# Tuning a helical minibinder against a DUF2199 protein

The surface this binder covers has two characters. At one end, a pair of neighboring tryptophans and nearby methionine and valine side chains offer a nonpolar patch. Beyond it lie loops and strands rich in polar and charged residues. The target is a DUF2199 domain-containing protein from Microbacterium, possibly a single domain of it. All structures here are computed, and every shift in binding is a prediction rather than a measurement.

Target sequence: MTNAEKCELCGKPVDLHDRQVRLVYPDPVLDAGEIPASDIWMTHSDANTSVMMQVNHIGAFVRALLPVHLTAGHTITYGVWVGVSPDELRSISDTWWSSEYKDLVVDGRLANVVGPWDLLGASVRLRVLESDQAPYCVDSTDSALQSVIADTWDHELVLCTLPD

Starting binder: SIPKEWLKMSDRELKKLMFEIKSMRFELKEIYDFLEKYGIDDDEIMEMILEIKEELKEMLDQLYEIYKSRRENQ

Computed backbone of the complex, before any changes:
């Protein structure tokens, strides 16, 4: 095994430039403090691995990918939670394994603070881009989130907000 | 053919297995893309990843058919 190559622009290891950053819980769930285990349903016993979550008195959430394009051709991808209604989560769950998964479209609200932009509560549209991937954040009527989706961002700005 | 063990699983256990298999496919896609991006994409390794993903897809399709048929009988 060789040491990771260093970036000529910022000096950090290159493999840090194209990683996934999974946000473990929706921020509303974190903000609620201690929640009885009986009030939380998740697709996995570990929230980091889960793709759907419903928490009594707080909300229903689906995991999605938010790719952020960086200078020098890199991409950081945040694994975020997106808030939906309980009825919408049931519909998403029914579609999840079917041949219609590739056509899934979800409108919801971003349930995490993300990087230097915050973005909590921003309206977001999710689409499945390939059948072997989680849904992607593809569009937003919130101008800040739309800018995050559409623009290329300075990689030092973004990477300085992430742990090494 | 569908394993007999799957036909005996509860709806809860079926859904848990289905979520686990689909999550494995997501992770293999991520690994595949990472290896390709960094040029550490030996042909045999890449083919193996694709074969495992296809086997997992076949398992998922079979499990879903069991789950779907039970829902239709309610």
């Amino acid at each position: 095994m060789t040491n990771a190559e260093k970036c000529e622009l910022c000096g950090k290891p290159v493999d840090l430039h194209d990683r996934q950053v999974r946000l473990v819980y929706p921020d509303p769930v974190l903000d609620a403090g201690e929640i009885p285990a009986s009030d939380i349903w998740m697709t996995h016993s570990d929230a980091n691995t889960s793709v759907m979550m419903q928490v009594n008195h707080i909300g229903a959430f689906v995991r999605a990918l938010l790719p952020v394009h960086l200078t020098a051709g890199h991409t950081i991808t945040y694994g975020v939670w997106v808030g939906v209604s309980p009825d919408e989560l049931r519909s998403i769950s029914d579609t999840w394994w079917s041949s219609e998964y590739k056509d899934l479209v979800v409108d919801g609200r971003l349930a995490n603070v993300v990087g230097p932009w915050d973005l909590l509560g921003a309206s977001v549209r999710l689409r499945v881009l390939e059948s072997d991937q989680a849904p992607y954040c593809v569009d937003s009527t919130d101008s800040a989130l739309q800018s995050v989706i559409a623009d290329t961002w300075d990689h030092e700005l973004v990477l300085c907000t992430l742990p090494d | 053919s569908i394993p007999k063990e799957w036909l005996k699983m509860s709806d809860r256990e079926l859904k848990k297995l289905m979520f686990e298999i689909k999550s494995m496919r997501f992770e293999l896609k991520e690994i595949y893309d990472f290896l390709e991006k960094y040029g550490i994409d030996d042909d045999e390794i890449m083919e193996m990843i694709l074969e495992i993903k296809e086997e997992l897809k076949e398992m998922l399709d079979q499990l879903y058919e069991i789950y779907k048929s039970r829902r239709e009988n309610q």

The 74-residue binder meets the target mainly through helix 2, with support from helix 3. Each mutant is built on the running best, initially this starting design, and compared with it.

## p.Lys22Ala and p.Phe26Met

Together, p.Lys22Ala and p.Phe26Met are expected to hurt. In helix 2, binder Lys22 hydrogen-bonds to the target's Trp96 backbone and lies against Trp96 and Tyr101, while Phe26 spans Trp96, Tyr101 and Asp132 through Ala134. Ala22 touches only target Trp97, and Met26 only Val51 and Gln133. Both positions let go of Trp96, plausibly explaining the loss.

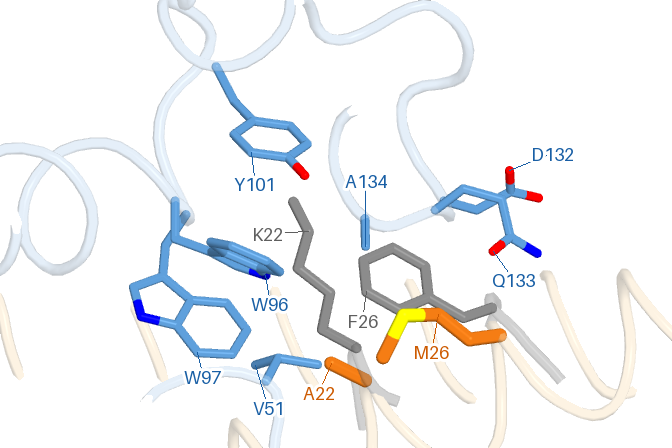
The p.Lys22Ala and p.Phe26Met changes near target Trp96, Trp97 and Gln133, with old side chains gray, new ones orange and target residues blue. Each close-up shows one of several predicted models, with close polar atoms joined by dashes; a bond that most other predictions lack is treated as absent in the text.

## p.Lys22Trp and p.Phe26His

Placing p.Lys22Trp and p.Phe26His at the same positions is predicted to be tolerated, though not an improvement. Binder Trp22 loses the backbone hydrogen bond but covers target Val51, Trp96, Trp97, Gln133 and Ala134. His26 contacts only target Gln133, forming a hydrogen bond. The broad indole may replace packing that the phenylalanine supplied.

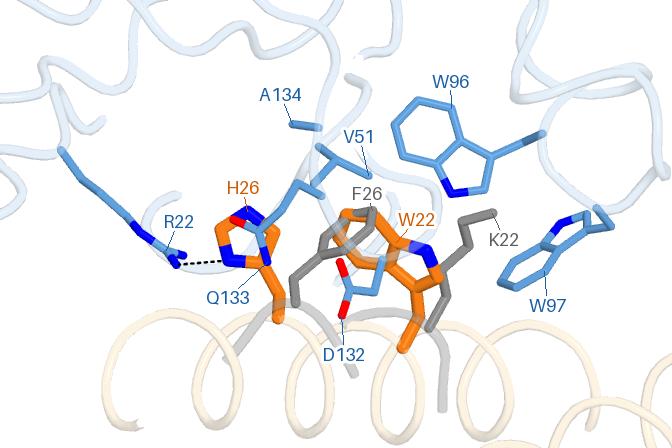
The p.Lys22Trp and p.Phe26His changes beside target Val51, Trp96, Trp97 and Gln133.

## p.Ile40Tyr and p.Ile52Ser

With p.Ile40Tyr and p.Ile52Ser, predicted binding is essentially unchanged. Neither binder isoleucine, one in a loop and one in helix 3, steadily contacts the target. Tyr40 merely grazes target Thr2 and Ser52 stays clear, so the interface has little to gain or lose.

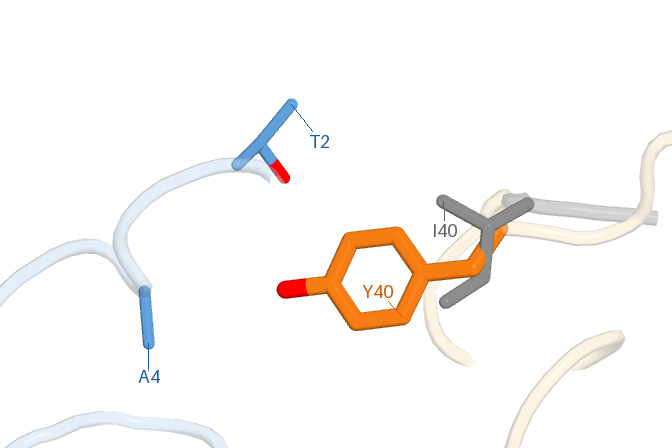
The p.Ile40Tyr change near target Thr2 and Ala4.

## p.Phe26Leu and p.Leu60Phe

The combination of p.Phe26Leu and p.Leu60Phe is predicted to be severely damaging. It shrinks the binder's ring against target Trp96 and enlarges the helix 3 leucine against Trp97. Crowding near Trp97 is conceivable, but the model cannot place this mutant reliably, so no new contacts can be read.

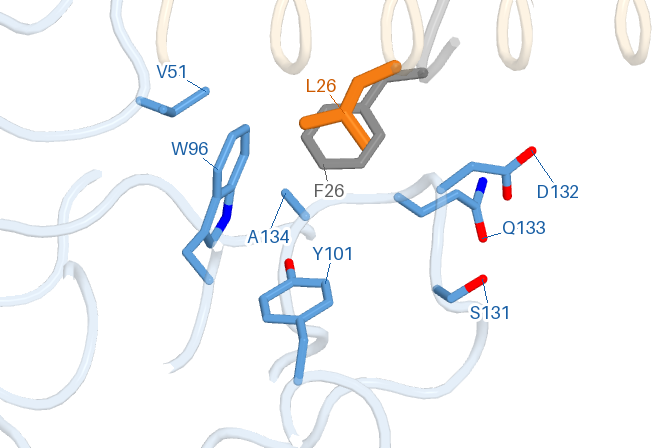
The p.Phe26Leu change with target Trp96, Tyr101, Asp132 and Gln133.

## p.Phe19Ile and p.Glu30Gln

The mutant carrying p.Phe19Ile and p.Glu30Gln, both in helix 2, scores below the running best. Binder Phe19 nestles among target Thr43, Val51, Met52, Trp96 and Trp97; Ile19 keeps all but Val51. Gln30 preserves the glutamate's hydrogen bond to target Gln20 and adds one to Gln133. A branched side chain may fill the nonpolar patch less well than a flat ring, although contacts also shift elsewhere.

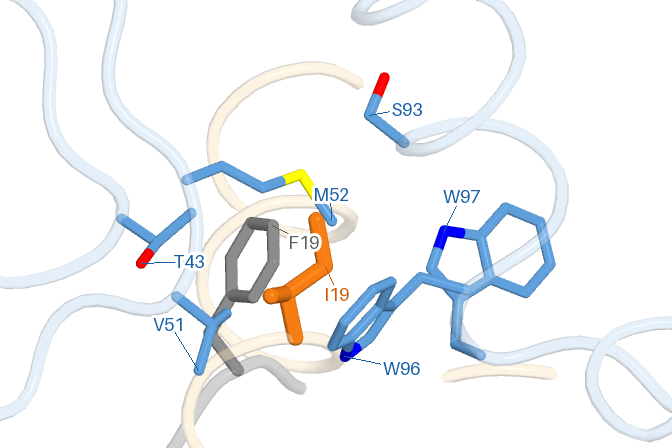
The p.Phe19Ile change among target Thr43, Val51, Met52, Trp96 and Trp97.

## p.Phe19Ile and p.Lys29Leu

Pairing p.Phe19Ile with p.Lys29Leu makes predicted binding much weaker. Besides losing the ring, the binder gives up Lys29, which in helix 2 forms a salt bridge with target Glu130 and rests on Asp132 and Gln133. No dependable binding geometry emerges. Weakening two separate attachment points may be more than this interface can absorb.

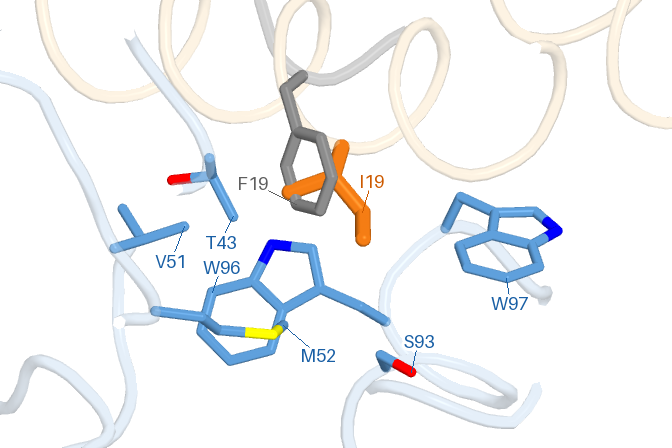
The p.Phe19Ile change facing target Val51, Met52, Trp96 and Trp97.

## p.Lys15Met and p.Phe19Gly

Introducing p.Lys15Met and p.Phe19Gly is expected to hurt badly. Binder Lys15, a helical turn before Phe19, originally leans on target Trp97. The new arrangement is too uncertain to interpret, but glycine is the likelier culprit: it leaves no side chain to fill the patch and tends to destabilize helices.

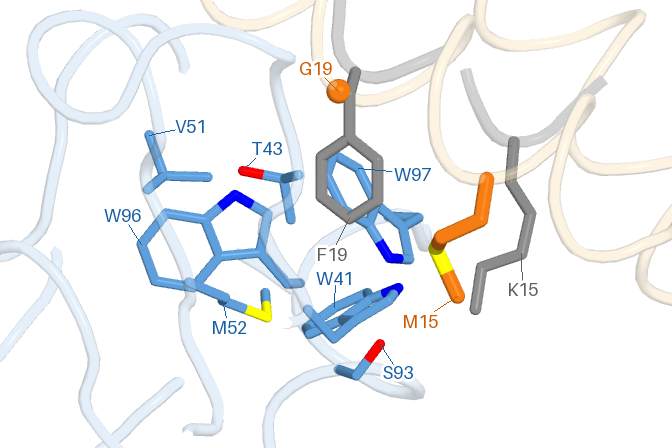
The p.Lys15Met and p.Phe19Gly changes near target Thr43, Met52, Trp96 and Trp97.

## p.Ser23Thr and p.Tyr38Ser

The helix 2 pair p.Ser23Thr and p.Tyr38Ser is predicted to be advantageous and becomes the running best. Binder Ser23 only brushes target Val51, whereas Thr23 hydrogen-bonds to His44. Threonine's extra methyl may help orient its hydroxyl. Ser38 abandons the tyrosine's packing on target Val14 and Asp18 and its hydrogen bond to Asp18. The gain could come from either change, but those tyrosine contacts appear dispensable.

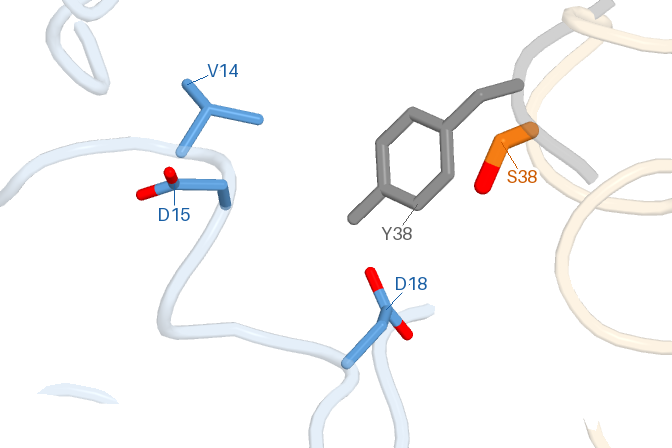
The p.Tyr38Ser change beside target Val14, Asp15 and Asp18.

## p.Lys16Thr and p.Thr23Met

Adding p.Lys16Thr and p.Thr23Met yields a mutant that scores far below the running best. Binder Lys16, in helix 2, only skims target Thr43 through Ser45, and Thr16 makes no lasting contact. Met23 trades the hydrogen bond to target His44 for packing on Thr49. A long, nonpolar side chain may suit this polar loop poorly.

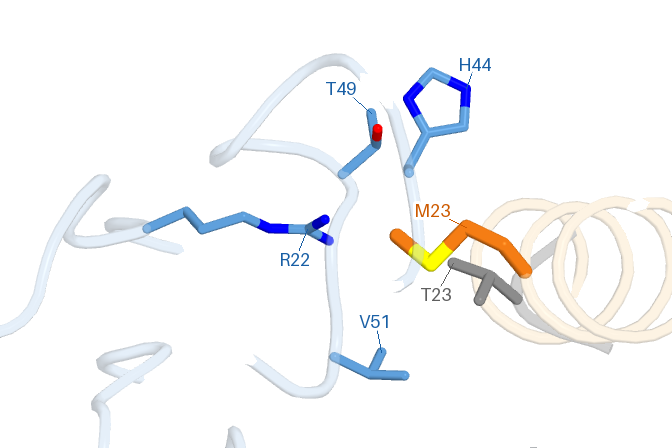
The p.Thr23Met change with target His44, Thr49 and Val51.

## p.Met18Ile and p.Lys29Met

Predicted binding is far weaker with p.Met18Ile and p.Lys29Met. In the running best, binder Met18 in helix 2 lies against target Trp97, and Lys29 against Asp132 and Gln133. Isoleucine is shorter and less flexible than methionine, and Met29 removes a positive charge near acidic residues. Either could matter, but the mutant's placement is too doubtful to say.

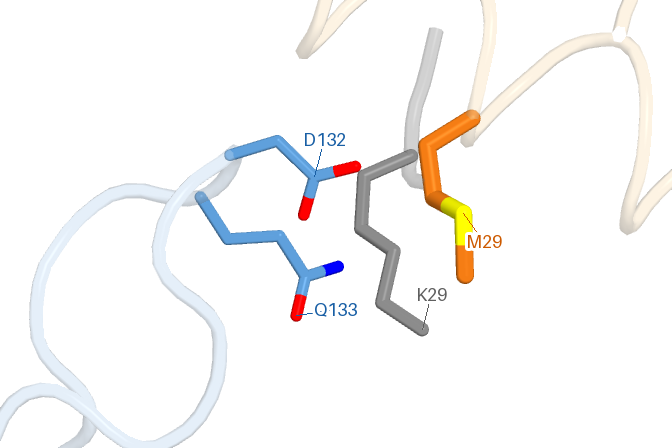
The p.Lys29Met change next to target Asp132 and Gln133.

## p.Phe34Tyr and p.Ser38Arg

The changes p.Phe34Tyr and p.Ser38Arg, late in helix 2, are expected to help, and this mutant takes over as the running best. Binder Tyr34 keeps the phenylalanine's packing on target Asp18, while its hydroxyl adds a hydrogen bond to the Asp15 backbone. Arg38 reaches target Asp15, which serine does not. A hydrogen-bond donor and a positive charge both plausibly suit this acidic edge. Binder Glu30 also gains a salt bridge with target Arg22.

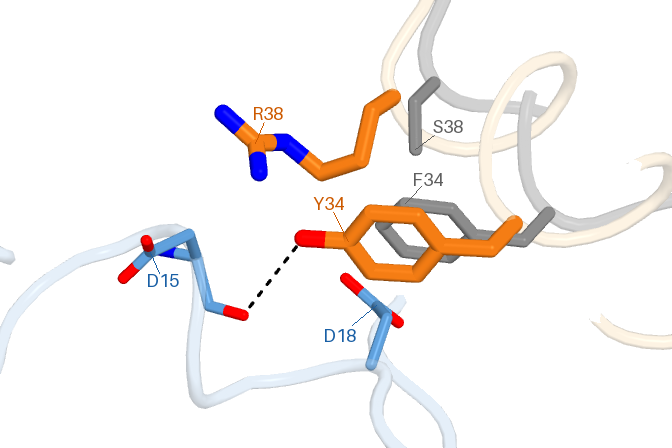
The p.Phe34Tyr and p.Ser38Arg changes beside target Asp15 and Asp18.

## p.Met18Ile and p.Lys22Met

Combining p.Met18Ile with p.Lys22Met is predicted to be highly damaging. Binder Ile18 still touches target Trp97. Met22 retains Trp96 and Tyr101 but loses Trp97 and the hydrogen bond to the Trp96 backbone. The binder's hydrogen bonds to target His44, from Thr23 and the Phe19 backbone, also vanish. Both mutants containing Ile18 fare badly, which casts suspicion on it without isolating it.

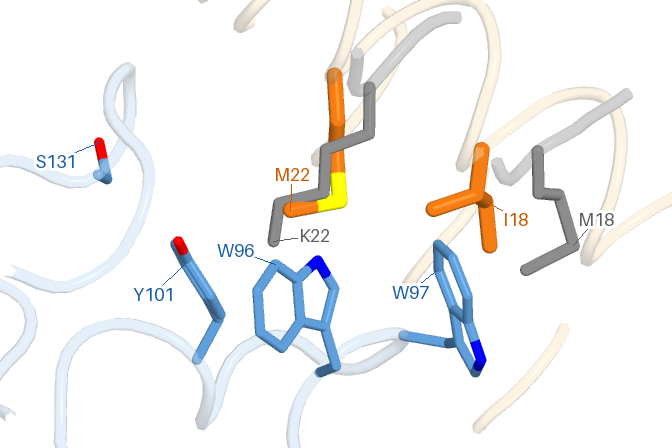
The p.Met18Ile and p.Lys22Met changes near target Trp96, Trp97 and Tyr101.

## p.Lys15Ile and p.Arg25Gln

With p.Lys15Ile and p.Arg25Gln in helix 2, the mutant scores level with the running best and is not kept. Binder position 15 only grazes target Trp97 before and after, as position 25 does Asp132. These charges seem too peripheral to contribute much.

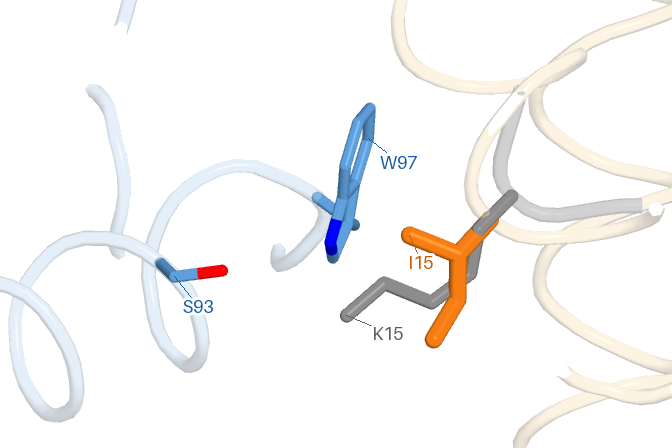
The p.Lys15Ile change near target Ser93 and Trp97.

## p.Ile45Ala and p.Met59Glu

The helix 3 changes p.Ile45Ala and p.Met59Glu are predicted to be neutral, leaving the running best in place. Neither binder position steadily contacts the target, before or after. The hydrogen bonds to target His44 disappear anyway, a warning against treating them as essential.

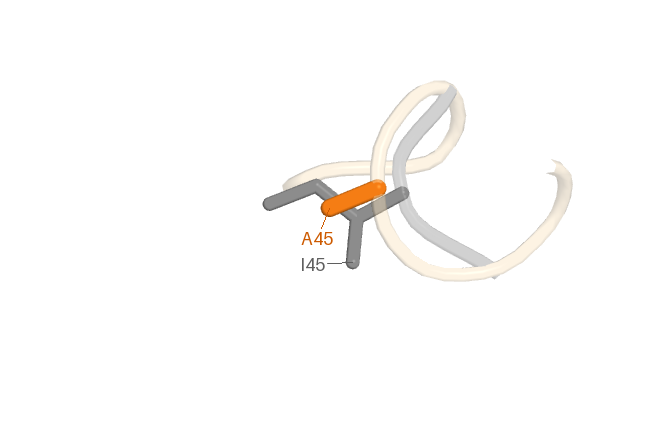
The p.Ile45Ala change, with no target residue close enough to draw.

## p.Lys22Val and p.Tyr64Val

Substituting valine twice, as p.Lys22Val and p.Tyr64Val, weakens predicted binding. Binder Val22 keeps target Trp96 but loses Trp97, Tyr101 and the backbone hydrogen bond. In helix 3, Val64 keeps target Trp97 but loses Ser98. The His44 bonds go too. Shorter side chains probably leave the tryptophan patch less well covered.

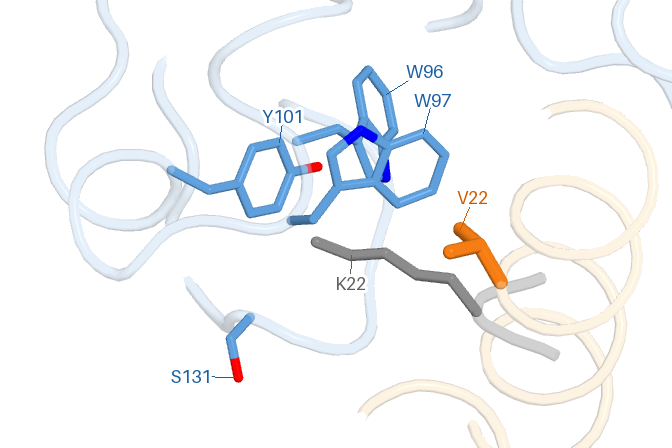
The p.Lys22Val change with target Trp96, Trp97 and Tyr101.

## p.Phe26Leu and p.Lys29Leu

The double leucine mutant, p.Phe26Leu with p.Lys29Leu, is predicted to be tolerated but brings no gain. Binder Leu26 loses target Trp96 and Ala134 while retaining Asp132 and Gln133. Leu29 keeps those same two neighbors and adds Glu130. Binder Lys22 gains a hydrogen bond to the target's Ser131 backbone, perhaps compensating. Each leucine appears earlier in a severely impaired mutant, so its partner change or the intervening improvements probably matter.

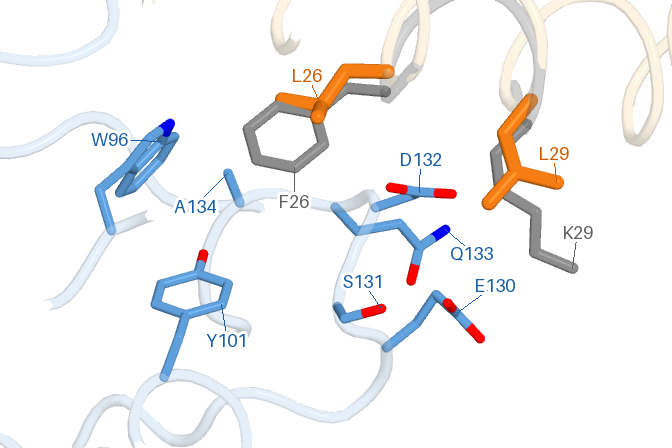
The p.Phe26Leu and p.Lys29Leu changes beside target Trp96, Glu130, Asp132 and Gln133.

## p.Phe19Val and p.Glu20Asn

Together, p.Phe19Val and p.Glu20Asn are expected to hurt greatly. Binder Val19 keeps only target Thr43 and Trp97, losing Val51, Met52, Trp96 and the backbone bond to His44. Next door in helix 2, position 20 swaps a faint contact with target His44 for one with Thr43. An underfilled patch is the likely explanation, consistent with the other replacements of Phe19.

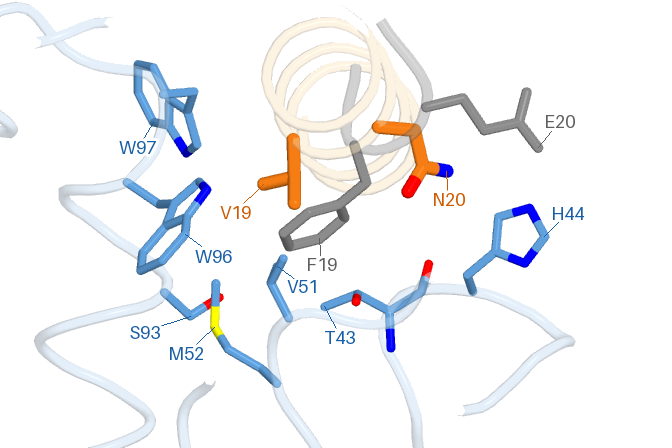
The p.Phe19Val and p.Glu20Asn changes near target Thr43, His44, Met52 and Trp96.

## p.Glu20Arg and p.Glu30Gln

Predicted binding holds steady with p.Glu20Arg and p.Glu30Gln, so neither is adopted. Binder Arg20 hydrogen-bonds to target His44, while Phe19 and Thr23 cease to. Gln30 exchanges the salt bridge with target Arg22 and hydrogen bond to Gln20 for a hydrogen bond to Gln133. These polar trades may roughly cancel. Tolerance of Gln30 here also points toward Ile19 as the problem in their earlier pairing.

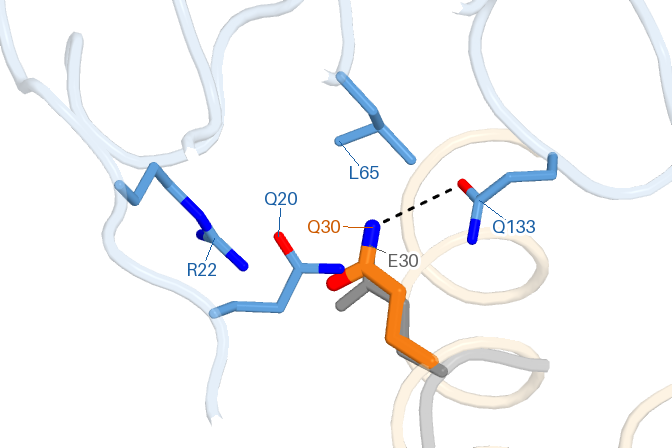
The p.Glu30Gln change among target Gln20, Arg22 and Gln133.

## The best design

The overall best carries p.Ser23Thr, p.Phe34Tyr and p.Tyr38Arg, the last reached by way of serine. It scores far above the starting design, and its interface is modelled with confidence.

Final binder: SIPKEWLKMSDRELKKLMFEIKTMRFELKEIYDYLEKRGIDDDEIMEMILEIKEELKEMLDQLYEIYKSRRENQ

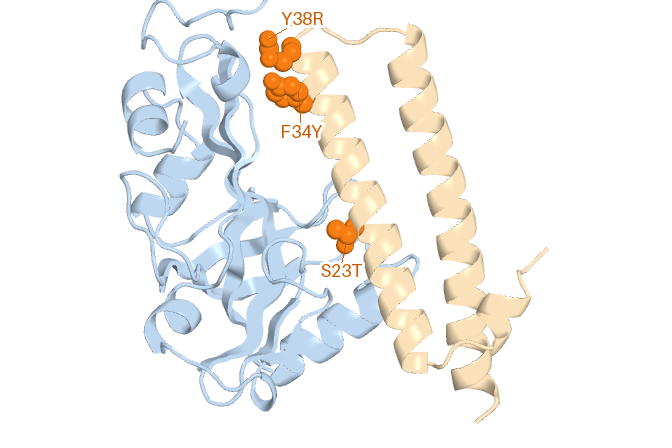
The whole final complex, with the target pale blue, the binder pale orange and side chains that differ from the start as orange spheres.

## What this target wants from a binder

The predictions favor thorough coverage of target Trp96 and Trp97. Binder Phe19 is the clearest anchor: every mutant with a smaller residue there fares worse. Position 22 appears to need reach, either lysine with its hydrogen bond to the target backbone or, alongside His26, a broad tryptophan. Met18, Leu60 and Tyr64 surround target Trp97 and are best retained.

Binder Phe26 and Lys29 cover the target's Asp132–Gln133 loop, assisted by a salt bridge from Lys53. Positions 26 and 29 accept some substitutions, depending on context, though none tried brings a gain.

The predicted improvements come along the polar part of the site. They favor a small hydroxyl-bearing residue at binder position 23 near target His44, and Tyr34 with Arg38 against target Asp15 and Asp18. Because changes come in pairs, their individual contributions remain uncertain.

The same predictions argue against shrinking binder Phe19, against alanine, valine or methionine at 22, and, more tentatively, against isoleucine at 18, methionine at 23 and phenylalanine at 60. Changes at positions that scarcely meet the target offer little expected benefit.